The target is a DUF4160 domain-containing protein from bacteria, and its sequence is: MPVVFEKDGYKFFFYSNDHRPVHVHVRHGDGEAVFDVEDGVELRESQSMKVNELSRAQRLAREHRQLIVEKWYEHLG
The binder is a nanobody, numbered here sequentially along the chain, and its starting sequence, the first template, is: QVQLQESGGGLVQAGGSLRLSCAVSGIIFSRAAIYWYRQAPGKQRELVAIITKTLLTVYADSAKGRFTISRDNTKNTVYLQMDNLKPEDTAVYYCNAQIRDDDYWGQGTQVTVSS

Structure prediction before any mutation:
């Protein structure tokens, strides 16, 4: 499970067998979400994530989108 | 020129319903995720509902079971059906369209729920 980065209790990571489109998993507390990051940042999936947590996670993903994409191609591409 | 125009707000008695609309132009609407926010006086703006381009929906706990977000890509419009309204739902409601790394805001529509 490659961790891309962690901030404010939000952990952004990949599973080792993830496939395109380019996306990132985020975990905060008991919740998890998936964002597509290939063309901007868009919520794909959400489980047990409050809307405020999703808003913050999306902001963090937008701020670190280039890093997420670079790490994707390093680990999974 | 991207424009988001909310409509459908107004004064309604508790227990009543309103349907908000957000008409969007100037972007490829079918590629945007649409968010409804609200802000009551003296409070922080809060996210109420999300609908993605693939029709995934997410609701705040305060909205679950009472509000329904939907979209019509042929009319470039997103809707928020609000049922069983409570005075606590009184706020200015804003739509927000997000595409790529850009986000766009409407000017808001006032919803007032009287007891």
């Amino acid at each position: 499970m490659p961790v891309v980065f962690e901030k404010d209790g939000y952990k952004f990571f990949f599973y080792s067998n993830d496939h395109r489109p380019v996306h990132v998993h985020v975990r905060h507390g008991d919740g998890e979400a998936v964002f597509d990051v290939e063309d901007g940042v868009e919520l794909r999936e959400s489980q047990s994530m409050k809307v405020n947590e999703l808003s913050r996670a999306q902001r963090l993903a937008r701020e670190h989108r280039q890093l997420i994409v670079e790490k994707w191609y390093e680990h999974l591409g | 020129q991207v424009q988001l125009q909310e409509s459908g707000g107004g004064l309604v008695q508790a227990g009543g319903s309103l349907r908000l609309s957000c008409a969007v132009s100037g972007i490829i609407f079918s590629r945007a995720a649409i968010y409804w926010y609200r802000q009551a006086p003296g409070k922080q703006r809060e996210l109420v509902a999300i609908i993605t381009k693939t029709l995934l929906t997410v609701y705040a706990d305060s909205a679950k079971g009472r509000f329904t977000i939907s979209r019509d890509n042929t009319k470039n419009t997103v809707y928020l059906q609000m049922d069983n309204l409570k005075p606590e739902d009184t706020a200015v409601y804003y739509c927000n369209a997000q595409i790529r790394d850009d986000d766009y805001w409407g000017q808001g529509t006032q919803v007032t729920v009287s007891s």
Structures and outcomes alike are computed, not measured: each effect described below is read from a predicted structure and scored at the binding interface.

The first mutant carries Tyr35Trp, in CDR1 of the binder. It is far superior to the starting design by the score, and it becomes the template. In the starting design, the binder's Tyr35 hydrogen-bonds to the target's Gln58. Trp35 gives up that bond and instead lies against the target's Ser55 and Gln58. The binder's Gln98 loses a hydrogen bond to the target's Arg62 in the same model, so the gain comes despite the loss of two polar contacts. A plausible reason is that the larger aromatic side chain covers more of the target's surface.

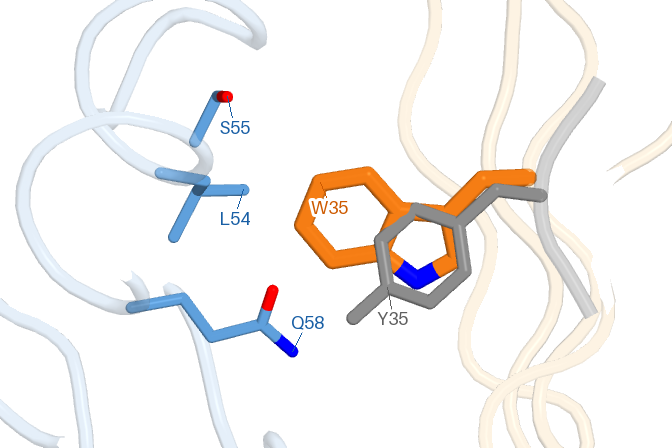
Close-up of Tyr35Trp, with the old side chain in gray, the new one in orange and the target's Leu54, Ser55 and Gln58 in blue. These views use one predicted model apiece and draw its polar contacts as dashes; only those that persist from model to model count as bonds in the text.

The next mutant combines Ile28Thr, in CDR1, with Arg100Gly, in CDR3. The pair brings a clear predicted gain, and the template now includes both mutations. Residue 28 has no steady contact with the target either before or after the change. At position 100, the binder's Arg100 forms a salt bridge with the target's Asp39 and rests against it; Gly100 loses both interactions, but its backbone hydrogen-bonds to the target's Arg62. The visible change is therefore at position 100, where a backbone contact seems to serve at least as well as a charged side chain. Since the two mutations are made together, the gain cannot be assigned to either one.

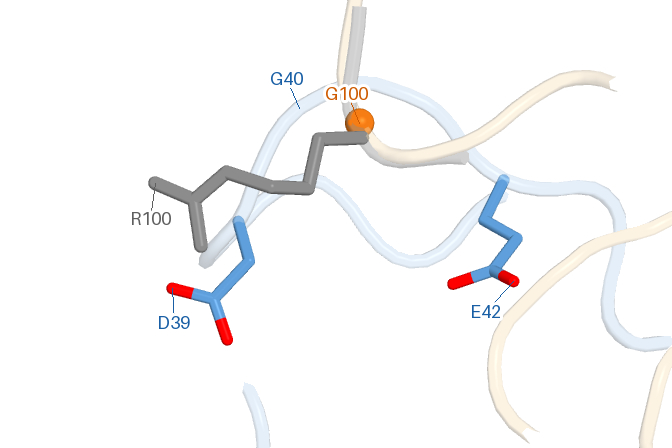
Close-up of Arg100Gly, with the target's Asp39, Gly40 and Glu42.

Asp103Glu, also in CDR3, is tested next. This mutant is more likely to bind than the template, by the model, and it replaces it. Both acids form a salt bridge with the target's Arg62, so the principal contact is unchanged. Around it, the binder's Gln98 regains its hydrogen bond to Arg62, and the binder's Asp101 now packs against the same arginine. Glutamate carries the same charge as aspartate on a longer side chain, and this extra length may let the three binder residues share Arg62 more easily.

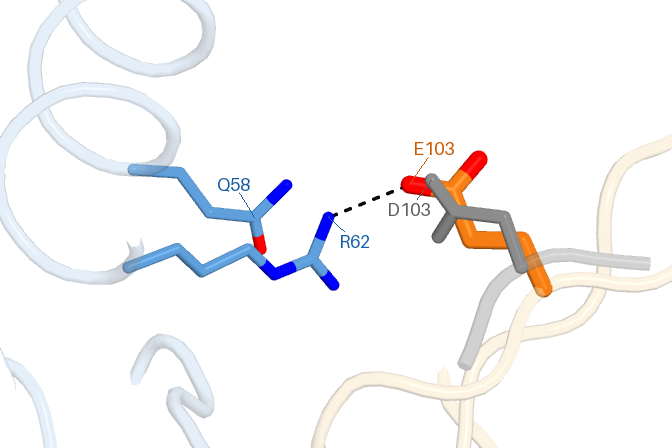
Close-up of Asp103Glu, with the target's Gln58 and Arg62.

Thr52Asp + Val58Pro changes two positions in CDR2. The double mutant is far inferior by the score, and the template stays as it is. In the template, the binder's Thr52 sits against the target's Leu43, while Val58 sits against the target's Val51 and Leu54. In the mutant, neither new residue is placed with confidence, so there are no reliable contacts to compare. A charged aspartate is a poor partner for a leucine, which may contribute to the loss, but this mutant alone cannot show which mutation is responsible.

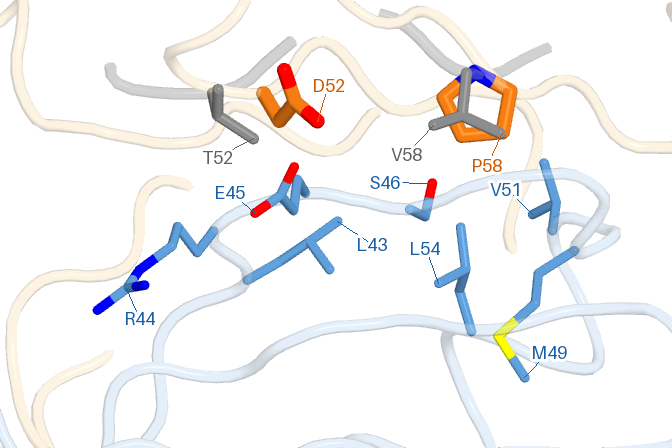
Close-up of Val58Pro and Thr52Asp, with the target's Leu43, Arg44, Glu45, Ser46, Met49, Val51 and Leu54.

Thr54Asp lies in CDR2 as well. Its score is practically level with the template's, and the template is kept. The binder's Thr54 only grazes the target's Arg44, and Asp54 makes no steady contact at all. Although aspartate and arginine carry opposite charges, no salt bridge appears in the model. The flat outcome fits a position that contributes little to the interface.

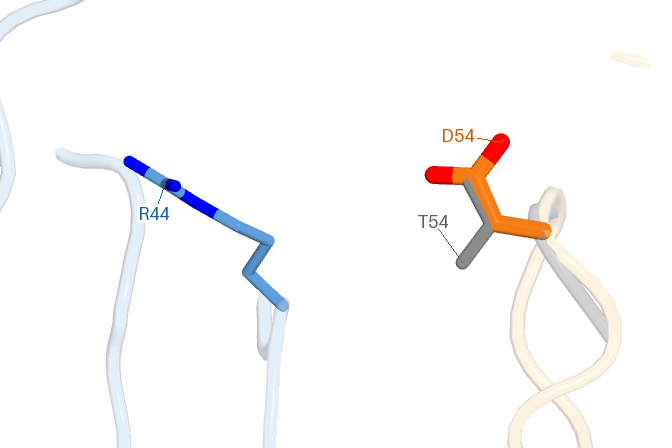
Close-up of Thr54Asp, with the target's Arg44.

Gln98Leu moves to CDR3. A large predicted loss follows, and the mutation is not carried forward. In the template, the binder's Gln98 hydrogen-bonds to both Gln58 and Arg62 of the target; Leu98 merely packs against Gln58. The backbone of the binder's Gly100 also loses its hydrogen bonds to the target's Glu42 and Arg62, and Asp101 no longer packs on the target's Gly40. Two contacts appear, from the binder's Ile50 to the target's Leu54 and from Asp101 to the target's Arg65 as a salt bridge, but they do not make up the difference. Leucine cannot hydrogen-bond through its side chain, which probably leaves two polar target residues poorly served.

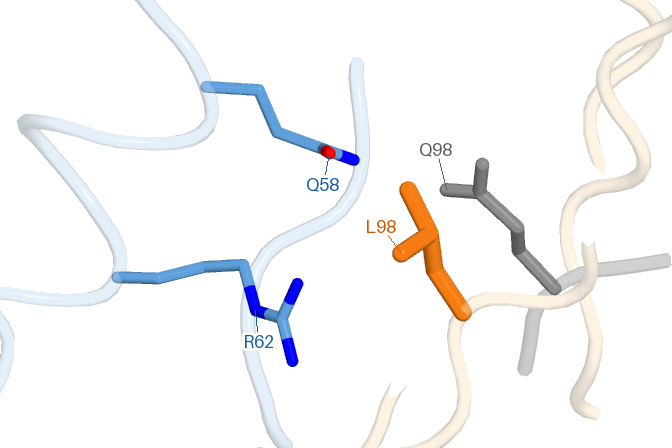
Close-up of Gln98Leu, with the target's Gln58 and Arg62.

Ile50Phe is a CDR2 mutation. The mutant is inferior by the score, though not drastically, and the template stands. The binder's Ile50 lightly touches the target's Val51 and Leu54, whereas Phe50 packs on the target's Leu43. Its neighbors rearrange: Thr52 moves from Leu43 to Glu42, Leu56 loses its contact with Glu45, and the backbone of Gly100 loses its hydrogen bond to Glu42. New salt bridges from the binder's Arg31 and Lys53 to the target's Asp39 do not compensate. The likely reason is bulk, as the larger phenylalanine appears to take space that other binder residues were using.

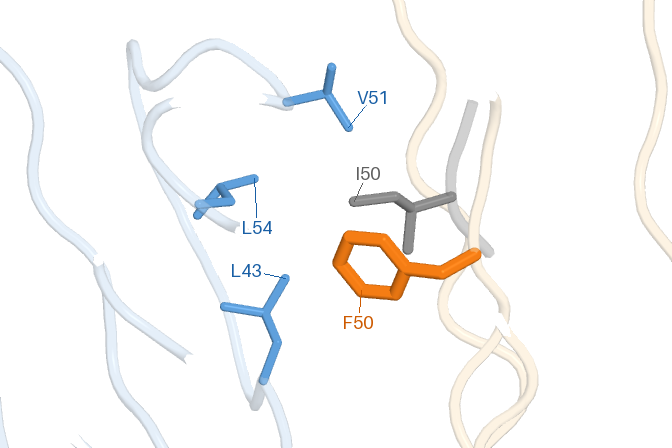
Close-up of Ile50Phe, with the target's Leu43, Val51 and Leu54.

Gln98Met returns to CDR3. This mutant is much less likely to bind than the template, by the model, and is set aside. Met98 packs on the target's Gln58 but forms neither of glutamine's hydrogen bonds, to Gln58 and Arg62. Again the backbone of the binder's Gly100 loses its bonds to the target's Glu42 and Arg62, and Asp101 leaves Gly40. The binder gains a salt bridge from Arg31 to the target's Asp39, along with packing of Ile50 on Leu54 and of Lys53 on Glu42. Methionine is flexible but, like leucine, nonpolar, so the missing polarity is the simplest explanation for both results.

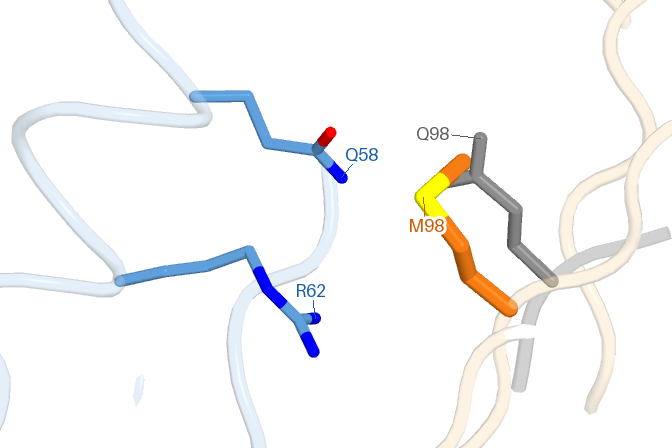
Close-up of Gln98Met, with the target's Gln58 and Arg62.

Leu56Ala shortens a side chain in CDR2. The predicted loss is large, and the template is unchanged. The binder's Leu56 packs on Leu43 and Glu45 of the target's strand; Ala56 makes only slight contact with the neighboring Arg44. The binder's Asp101 also stops packing on the target's Arg62. Alanine is probably too small to fill the space that leucine occupies against the strand.

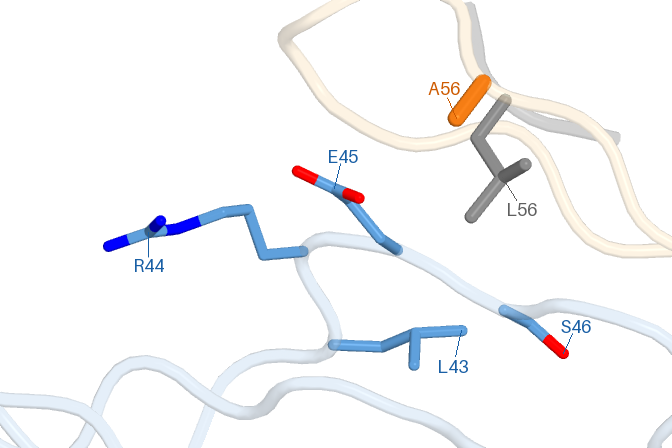
Close-up of Leu56Ala, with the target's Leu43, Arg44, Glu45 and Ser46.

Lys53Leu + Gly100Arg pairs a CDR2 mutation with one in CDR3. By the score the double mutant is far inferior, and neither mutation is kept. The binder's Lys53 forms a salt bridge with the target's Glu42, which Leu53 can only pack against. Arg100 regains a salt bridge with the target's Asp39 and keeps a backbone hydrogen bond to Arg62, but the backbone bond to Glu42 is gone, as is the packing of the binder's Asp101 on Arg62. An uncharged leucine cannot pair with Glu42, which may account for part of the loss; the share due to each mutation remains unknown.

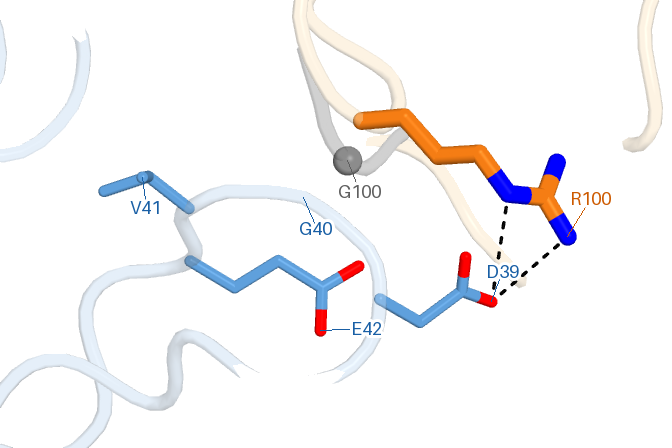
Close-up of Gly100Arg, with the target's Asp39, Gly40, Val41 and Glu42.

Ile99Phe + Glu103Asp alters two CDR3 positions. The outcome is a large predicted loss, and the template remains in place. The binder's Ile99 has only a marginal contact with the target's Glu42, and Phe99 has no steady one. Asp103 still forms the salt bridge with the target's Arg62. However, Gln98 loses its hydrogen bond to Arg62, and the backbone of Gly100 loses its bonds to both Glu42 and Arg62. The shorter acid may again be less favorable, as the earlier comparison at position 103 suggests, but the size of this loss cannot be divided between the two mutations.

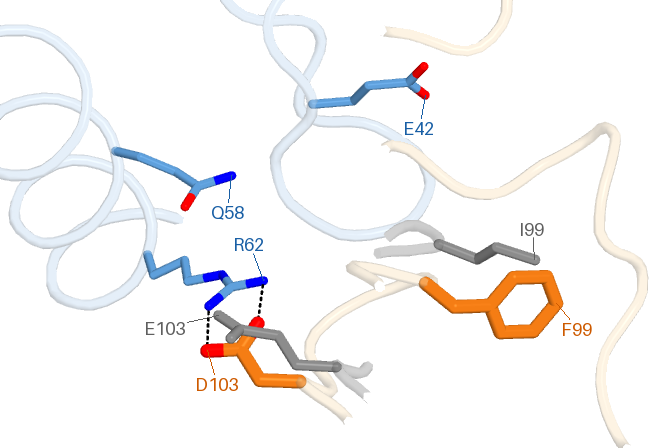
Close-up of Glu103Asp and Ile99Phe, with the target's Glu42, Gln58 and Arg62.

Asp101Thr is a single mutation in CDR3. The mutant is far less likely to bind, by the model, and the template is retained. The binder's Asp101 is heavily engaged: it packs on the target's Gly40 and Arg62, forms a salt bridge with Arg62, and hydrogen-bonds through its side chain to the backbone of Val41. Thr101 keeps no more than a faint contact with Gly40. The backbone bonds of the binder's Gly100 to Glu42 and Arg62 disappear too, while Arg31 gains a salt bridge with the target's Asp39 and Lys53 packs on Glu42. Threonine has no charge to offer Arg62, and this is the likeliest source of the loss.

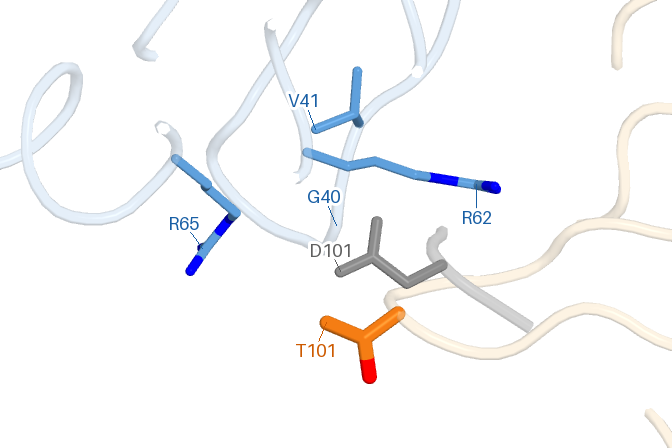
Close-up of Asp101Thr, with the target's Gly40, Val41, Arg62 and Arg65.

Gln98Arg + Asp101Leu changes two CDR3 residues together. This combination, too, is far inferior by the score, and the template carries on. Arg98 keeps the hydrogen bond to the target's Gln58 but not the one to Arg62. Leu101 still packs on Gly40 and Arg62 and adds a backbone hydrogen bond to Arg62, yet the salt bridge and the bond to the backbone of Val41 are lost. The binder's Glu103 also loses its salt bridge with Arg62, and Gly100 loses both backbone bonds. Adding a positive charge and removing a negative one near the target's Arg62 is probably unfavorable, although the two effects are not separated.

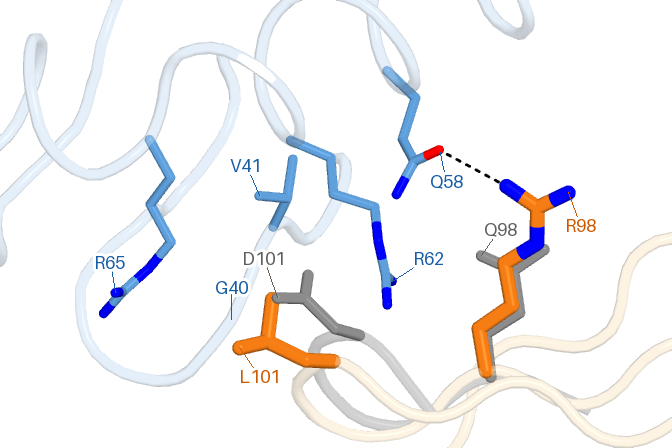
Close-up of Asp101Leu and Gln98Arg, with the target's Gly40, Val41, Gln58, Arg62 and Arg65.

Val58Thr lies in CDR2. A large loss is predicted, and the mutation is dropped. The contacts do not explain it: the binder's Val58 and Thr58 both pack on the target's Val51 and Leu54, and no other contact changes. Threonine is similar in size to valine but more polar, so a polar group in a nonpolar setting is a possible, unproven cause.

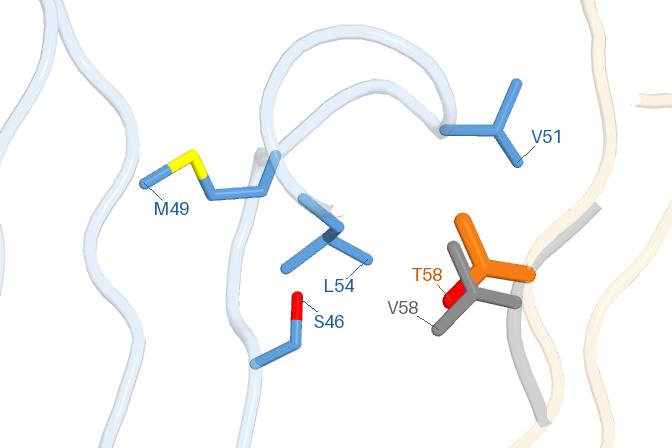
Close-up of Val58Thr, with the target's Ser46, Met49, Val51 and Leu54.

Val58Pro tests the same CDR2 position with proline alone. The mutant and the template are nearly indistinguishable by the score, and the template is kept. Pro58 still packs on the target's Leu54 but loses Val51. Proline is nonpolar, like valine, which may be why it is tolerated. The result also bears on the earlier double mutant with Thr52Asp: proline alone does not reproduce that large loss, so suspicion falls on Asp52, or on the combination.

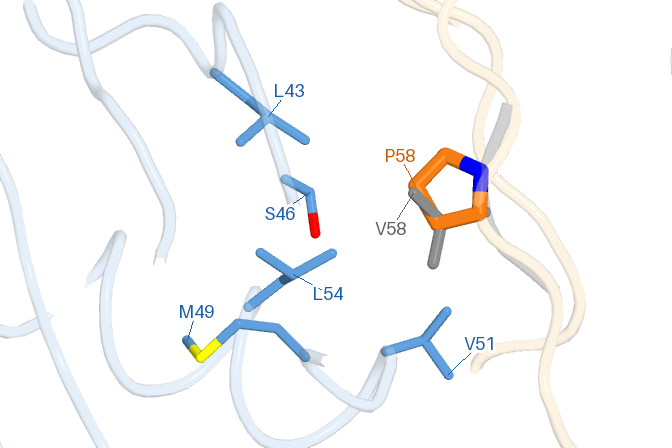
Close-up of Val58Pro, with the target's Leu43, Ser46, Met49, Val51 and Leu54.

Trp35Tyr places tyrosine at position 35 of CDR1 in the current template. The mutant is inferior, a plain predicted loss, and tryptophan stays. Tyr35 recovers the hydrogen bond to the target's Gln58 but gives up the packing of Trp35 on Ser55 and Gln58. The direction agrees with the first comparison at this position, and the same inference holds: broad aromatic contact appears to be worth more here than one hydrogen bond.

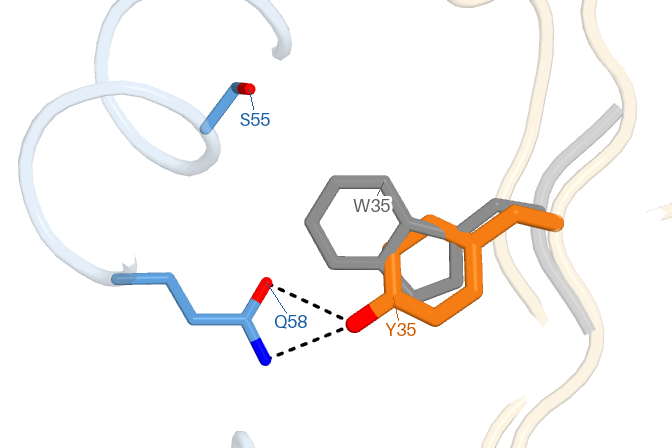
Close-up of Trp35Tyr, with the target's Ser55 and Gln58.

Arg31Val + Ile99Asn joins a CDR1 mutation to one in CDR3. The double mutant is much less likely to bind, by the model, and the template is not replaced. Direct contacts offer little explanation, since Arg31 and Val31 both touch the target's Glu42 only lightly, and Ile99 exchanges a similarly light touch for no steady contact. The larger changes are nearby: the backbone of the binder's Gly100 loses its hydrogen bonds to Glu42 and Arg62, and Asp101 no longer packs on Arg62. Which mutation disturbs the loop is not resolved.

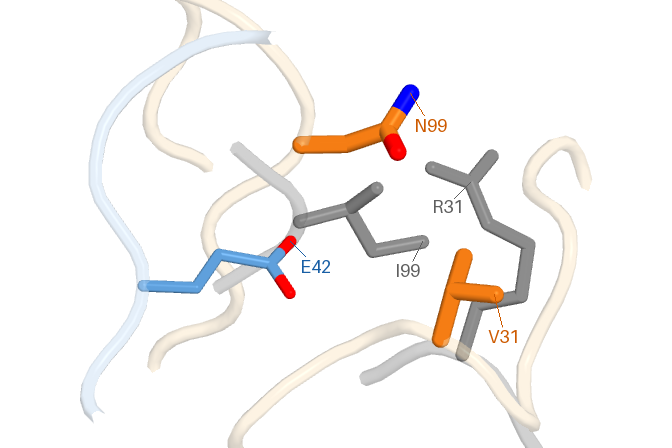
Close-up of Arg31Val and Ile99Asn, with the target's Glu42.

The best design overall is therefore the template carrying Ile28Thr, Tyr35Trp, Arg100Gly and Asp103Glu. It is far superior to the starting design by the score, and its interface is predicted with confidence. Its sequence is: QVQLQESGGGLVQAGGSLRLSCAVSGITFSRAAIWWYRQAPGKQRELVAIITKTLLTVYADSAKGRFTISRDNTKNTVYLQMDNLKPEDTAVYYCNAQIGDDEYWGQGTQVTVSS

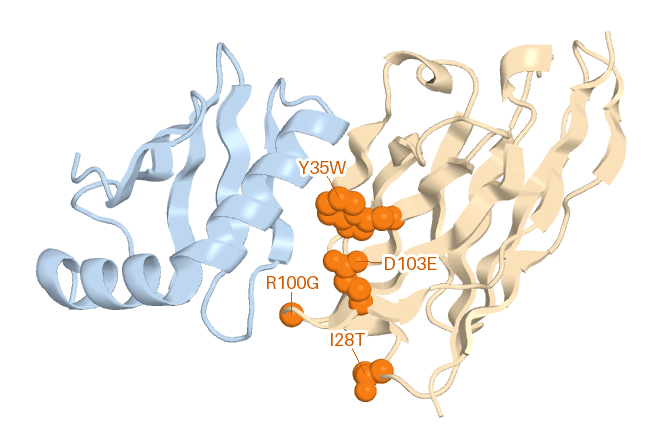
The whole final complex, with the target in pale blue, the binder in pale orange and the side chains that differ from the start as orange spheres.

Taken together, the predictions favor a binder that meets this target with a polar, acidic CDR3 and a largely nonpolar CDR2. The target's Arg62 is the focus of the first region. Position 101 calls for aspartate: threonine alone is costly, and leucine fails in company with Arg98. Position 103 favors glutamate over aspartate, on the evidence of one isolated comparison. Position 98 needs glutamine, which reaches both Gln58 and Arg62; leucine and methionine are poor substitutes, and arginine fares badly alongside Leu101. Glycine at position 100 offers backbone hydrogen bonds that are missing from many of the weaker models, but its own contribution is never isolated.

Against the target's strand and the adjoining helix, position 56 needs a side chain as large as leucine, and position 58 accepts valine or proline but not threonine. Isoleucine is preferable to phenylalanine at position 50, and aspartate at position 52 is best avoided, with the caution that it is tested only beside Pro58. Lysine at position 53 suits the target's Glu42, though its replacement is tried only together with Arg100. In CDR1, tryptophan at position 35 is favored over tyrosine in both comparisons. Position 54 tolerates aspartate and seems to matter little, while positions 28, 31 and 99 remain unresolved because they change only in pairs. The predictions thus advise against removing acids or adding positive charge around Arg62, trimming Leu56, or trading Gln98 for a nonpolar residue.